# Side-chain changes in a minibinder against a Sphingomonadales 8-oxo-dGTP diphosphatase

This site on the 8-oxo-dGTP diphosphatase from Sphingomonadales posed a mixed chemical problem. Its strands exposed nonpolar side chains alongside polar backbone, while the flanking helices carried both acidic and basic groups. A two-helix minibinder had to cover that surface and compensate for the water it displaced. Every structure and binding effect described here came from computation rather than experiment.

Target sequence: MLVVAVALRAADDRILMQQRNFSAVHGGLWEFPGGKVEDGESPEMAAVRELEEELAVRIEPDALVPVGFASGSTAGGKGPSRPLVILLYACSRWQGEPHPHEAEAIAWHACGAIHGLSMPPLDYPLAEALCSFLARKTI

Starting binder: HHHHHDEDDEEEREELLRFLRRAGQAYAAIEEMYKEGDSEYGREVKRAVSRFAEEALRLLLNR

Each variant was made from the working design, the best one up to that point. Residues belong to the binder unless marked as the target's.

## Variant 1

R18Y+Y41W+E55K+L59F was predicted to be strongly deleterious. R18 had formed a salt bridge with target E128, and Y41 had hydrogen-bonded to the backbone of target E38 and E41. The mutations removed that charge and that hydroxyl, but the variant could not be placed reliably, leaving the cause unresolved.

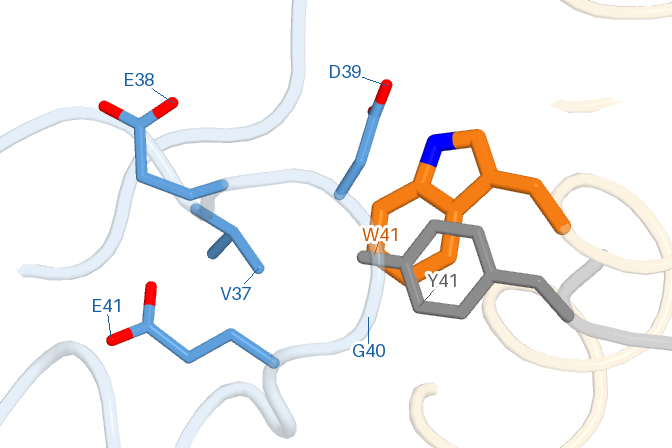
Y41W near target V37 to E41, with the old side chain gray, the new one orange and target residues blue. Throughout, dashed lines are the polar contacts of just the one model drawn; the text goes by what most predictions agree on, which may be fewer bonds.

## Variant 2

A23S+E32A+M33S was also strongly deleterious in the prediction. M33 had rested against target M1, P83, L84 and V85, and E32 against target P83. Their shorter replacements only grazed this patch, whereas S23 kept the contact with target F69. Lost nonpolar packing was the likely cost.

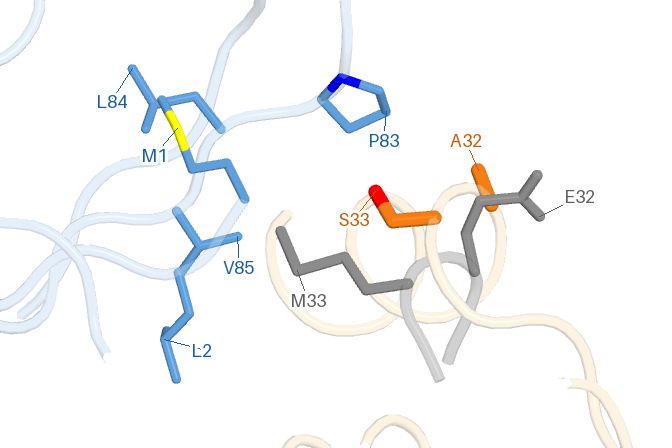
M33S and E32A beside target M1, L2 and P83 to V85.

## Variant 3

A48Q+F52Y+E55R+A56L was predicted to be beneficial and became the working design. All these mutations lay in helix 2. Y52 kept the ring's seat among target P66, G68, F69, L87, L88 and Y89, and added hydrogen bonds to the backbone of target V67, G68 and L88. Tyrosine plausibly suited this spot because it both covers nonpolar surface and satisfies backbone groups.

R55 stayed against target P66 while gaining a salt bridge with target E44 and a hydrogen bond to the target L64 backbone. L56 extended its packing from target P66 to V67, and Q48 remained on target P43. No mutation could be credited alone.

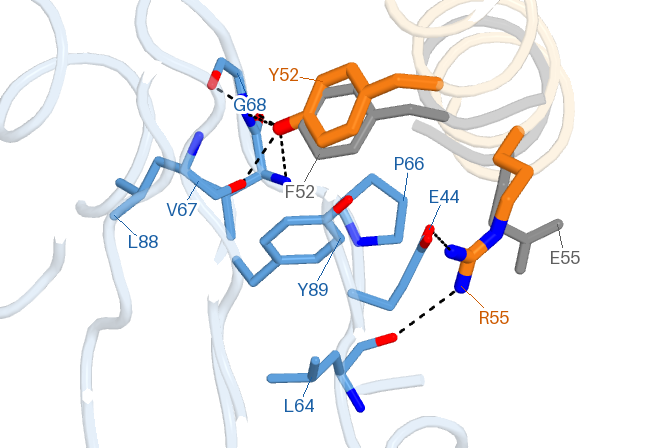
F52Y and E55R with target E44, L64, P66 to G68, L88 and Y89.

## Variant 4

For F19D+Y41W+R55H+L56V, the predicted effect was severely deleterious. No dependable pose emerged. Aspartate replaced a ring that had lain against target F69, and the shorter, mostly uncharged histidine was unlikely to preserve the bridge from R55 to target E44. Either could have contributed.

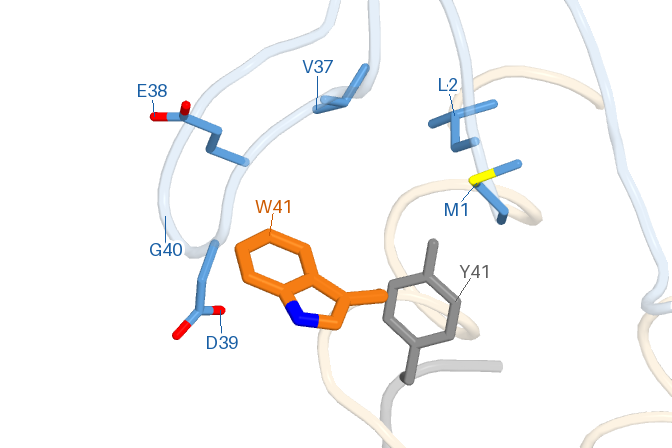
Y41W, overlaid on the earlier pose, near target M1, L2 and V37 to G40.

## Variant 5

E7A+R22S+Y41E was predicted to be neutral and was not kept. S22 retained contact with target F69 but gave up the salt bridge to target E128. E41 lost the tyrosine's contacts with target M1 and L2 and approached the like-charged target D39, while position 7 stayed off the interface. These losses were apparently minor or offset.

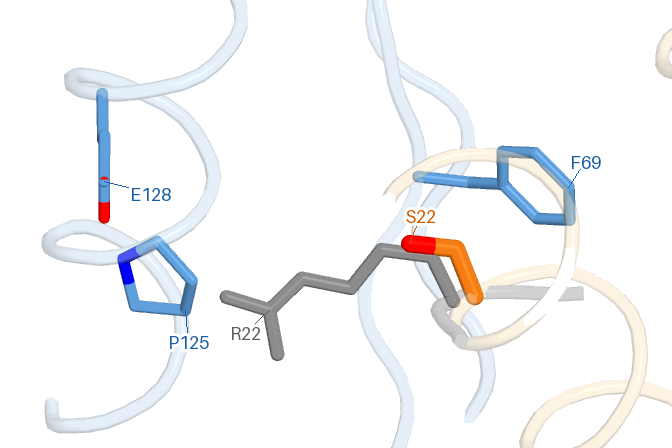
R22S beside target F69, P125 and E128.

## Variant 6

Q25E+A29N+E36D+L60K had a strongly deleterious predicted effect. None of the new residues held a steady contact. Gone were the backbone hydrogen bond from Q25 to target S71 and the packing of E36 on target P83, but both had also vanished in neutral variant 5. Asparagine may instead have fitted poorly where the small A29 had skimmed the target.

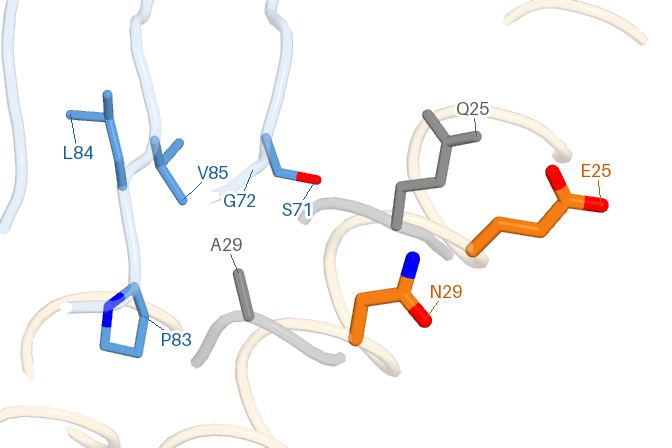
A29N and Q25E near target S71, G72 and P83 to V85.

## Variant 7

The prediction for E15D+Q48E+R51Q+L60V was strongly deleterious. D15 still paired with target R136, although V60 no longer brushed it. Q51 lost the salt bridge to target E44, and E48 brought a negative charge near that same carboxylate, suggesting an electrostatic penalty.

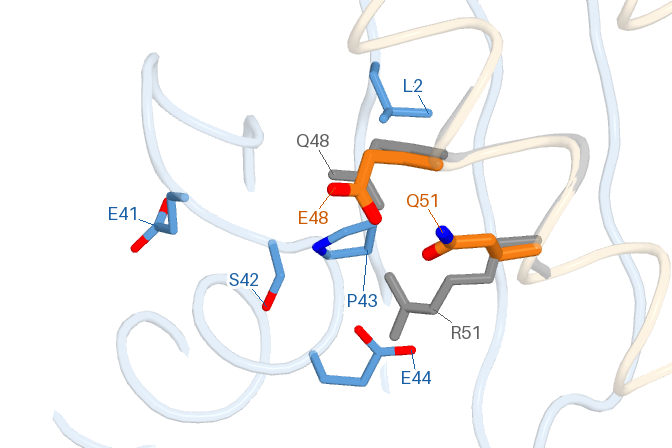
Q48E and R51Q with target L2 and E41 to E44.

## Variant 8

R22L+Q48Y+L59D was predicted to be highly deleterious. The binder adopted a different pose, in which Y48 took the hydrogen bonds to target V67, G68 and L88 previously made by Y52. L22 could not bridge to target E128, and D59 lost the packing on target P66. A second tyrosine one helical turn away may have competed for the same site.

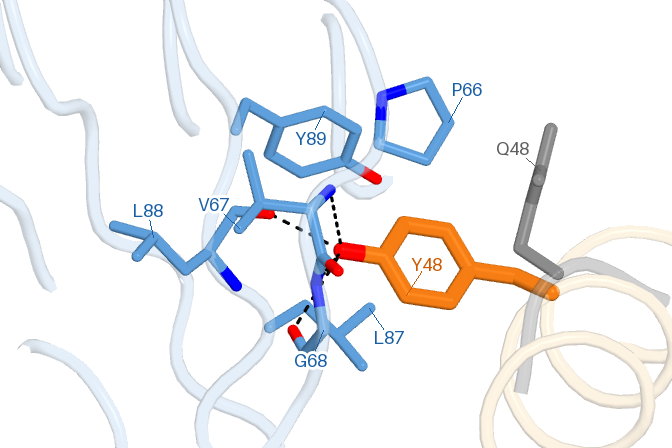
Q48Y with target P66 to G68 and L87 to Y89, the old binder overlaid on the new pose.

## Variant 9

E15Y+Q25N+Q48V+Y52S came out as strongly deleterious in the computation. The complex was too uncertain to show new contacts. Serine lacked the ring and reach with which Y52 had engaged the target strands, a plausible cause, although E15Y also removed the charge facing target R136.

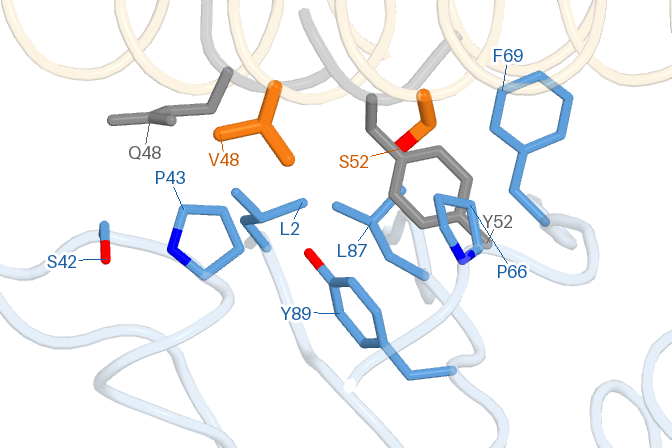
Y52S and Q48V, overlaid on the earlier pose, near target P43, P66, F69, L87 and Y89.

## Variant 10

Q25L+V45R+Q48V+V49W was likewise predicted to be strongly deleterious, and its placement was unreliable. V45 had sat against target L2, and V49 had lightly touched target L2, F69, V85 and L87. Arginine and tryptophan may have been too bulky for this face of helix 2.

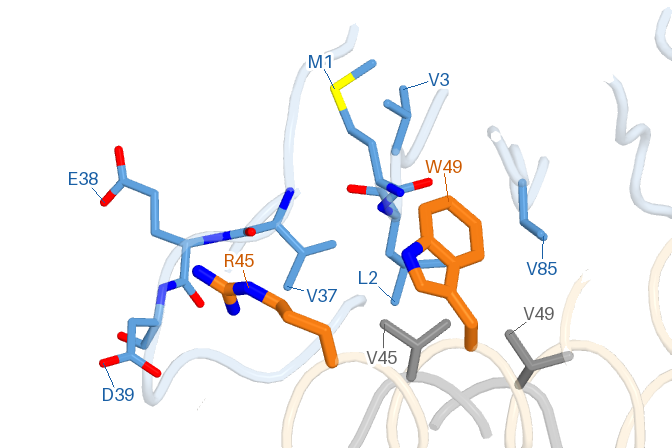
V49W and V45R, overlaid on the earlier pose, near target M1 to V3, V37 to D39 and V85.

## Variant 11

E11D+Y41F+L56V+R63K was predicted to be strongly deleterious despite its conservative chemistry. F41 lost the contacts with target M1 and L2, and K63 left target R136. V56 still met target P66 and V67, but Q25 and A26 lost their backbone hydrogen bonds to target S71. The contacts did not clearly explain so large an effect.

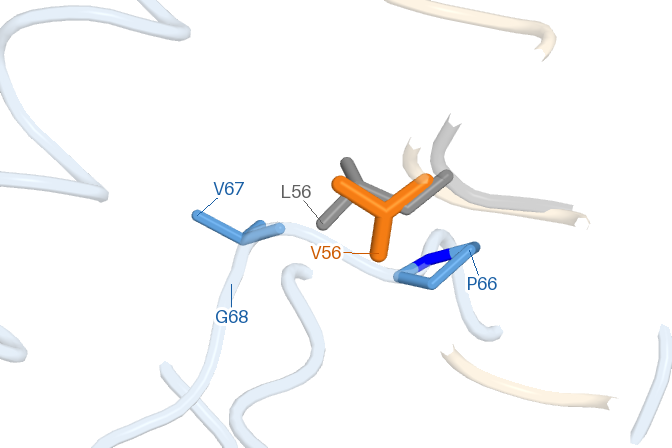
L56V beside target P66, V67 and G68.

## Variant 12

For E15W+E36G+V49A+Y52F, the computed outcome was strongly deleterious. F52 preserved the ring packing but lost the hydrogen bonds to the target backbone, consistent with a useful role for the hydroxyl. That role was not isolated, since W15 also lost the salt bridge to target R136, and G36 and A49 fell out of contact.

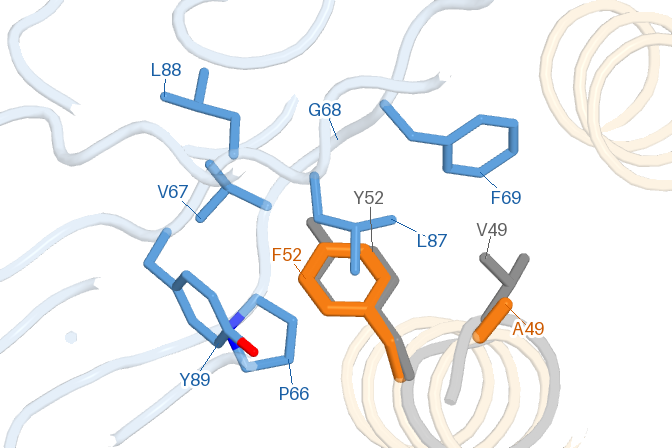
Y52F and V49A with target P66 to F69 and L87 to Y89.

## Variant 13

E15D+M33L+L56F was predicted to be highly deleterious. D15 kept its bridge to target R136, and F56 additionally reached target F133, but L33 and Y41 both lost contact with target M1. The larger ring may have disturbed the seating of the helices, although the contacts left the cause unclear.

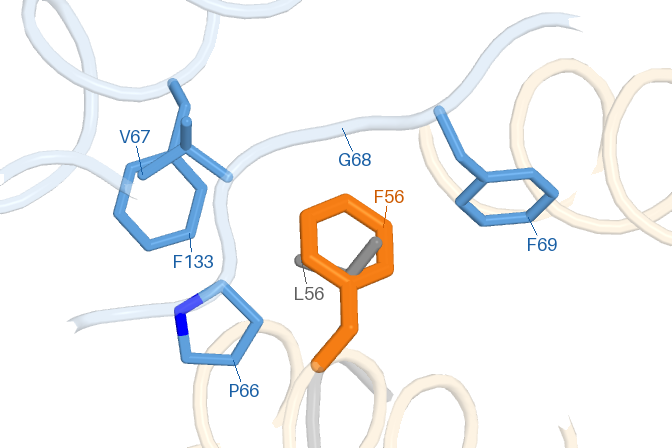
L56F among target P66 to F69 and F133.

## Variant 14

L20Y+R22S+A23K+Y41E was neutral in the prediction, leaving the working design unchanged. S22 exchanged the bridge to target E128 for a hydrogen bond to the target F69 backbone. K23 stayed against target F69, and Y20 made no lasting contact. E41 again lay near target D39, where repulsion may have cancelled a gain.

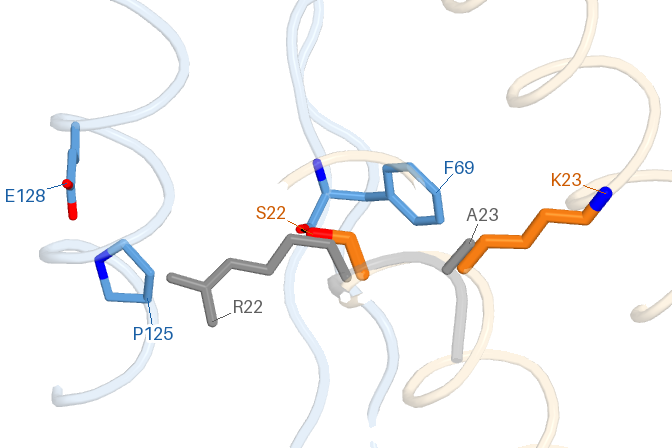
R22S and A23K near target F69, P125 and E128.

## Variant 15

D9R+E11Q+R22S was predicted to be beneficial and was carried forward. S22 again touched target F69 and hydrogen-bonded to its backbone, this time with Y41 retained, and R18 gained packing on target A129. R9 made no steady contact and Q11 only grazed target I139. The small serine may have let helix 1 settle closer, but its contribution was not tested alone.

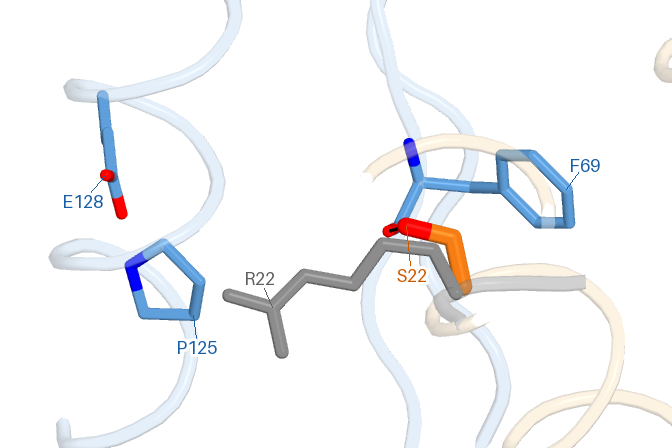
R22S with target F69, P125 and E128.

## Variant 16

H5S+R18Q+E44R had a neutral predicted effect and was not adopted. Q18 lost the arginine's contacts with target E128, A129 and S132, while position 5 remained off the interface. New salt bridges from R44 to target D39 and from E36 to target R82 possibly compensated.

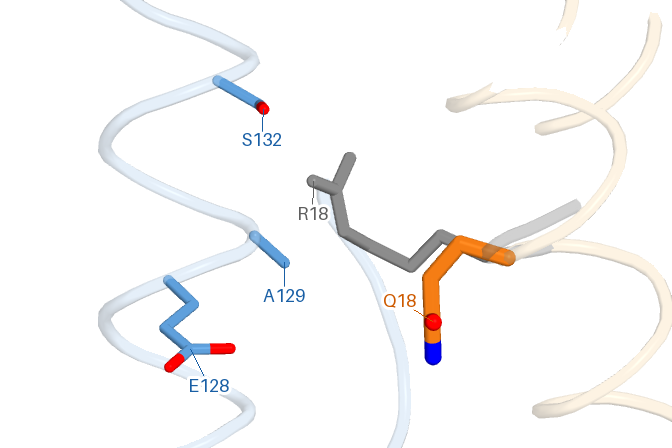
R18Q beside target E128, A129 and S132.

## Variant 17

S22L+E32V+Y52N+L60D was predicted to be severely deleterious. No trustworthy pose was obtained. Removing the ring at position 52 probably contributed, as in variant 9, but the loss of the S22 hydroxyl beside target F69 and the other mutations could also have mattered.

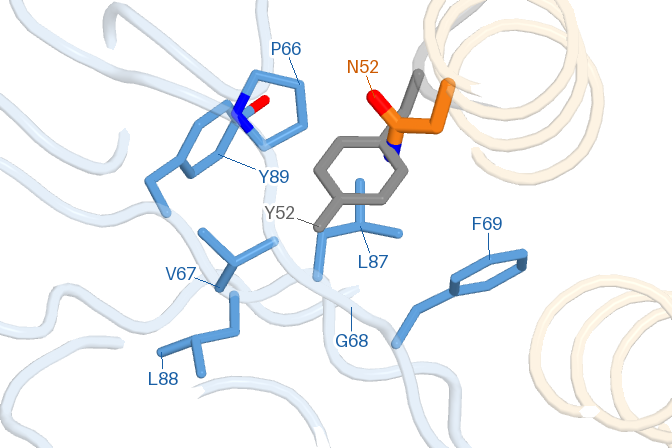
Y52N, overlaid on the earlier pose, with target P66 to F69 and L87 to Y89.

## The final design and the target's preferences

Variant 15 was the best design overall, carrying D9R+E11Q+R22S+A48Q+F52Y+E55R+A56L. It was predicted to bind better than the starting design, with a confidently modelled interface.

Final binder: HHHHHDEDREQEREELLRFLRSAGQAYAAIEEMYKEGDSEYGREVKRQVSRYAERLLRLLLNR

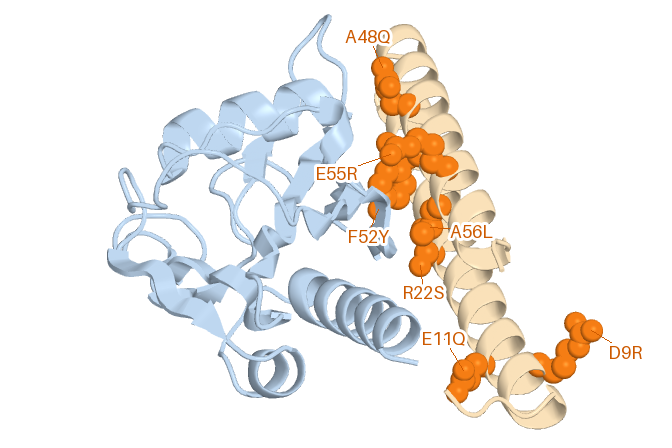
The final complex, with the target pale blue, the binder pale orange and side chains that differ from the start as orange spheres.

The predictions favored an interface centered on helix 2, with tyrosine at position 52 packing against the target strands and hydrogen-bonding to their backbone. Around it, they favored leucines at 56 and 59 on target P66, arginine at 55 facing target E44, uncharged glutamine at 48, and compact valines at 45 and 49. On helix 1, the preferred arrangement covered target F69 with F19 and the small S22 and A26, and paired E15 with target R136. M33 and Y41 covered the target's N-terminus, whereas salt bridges to target E128 appeared replaceable.

The predictions disfavored variants with small polar residues at 52, bulky residues at 45 and 49, another tyrosine at 48, negative charge near target E44, or shortened side chains over target P83. Because mutations always came in groups, each of these preferences remained an inference.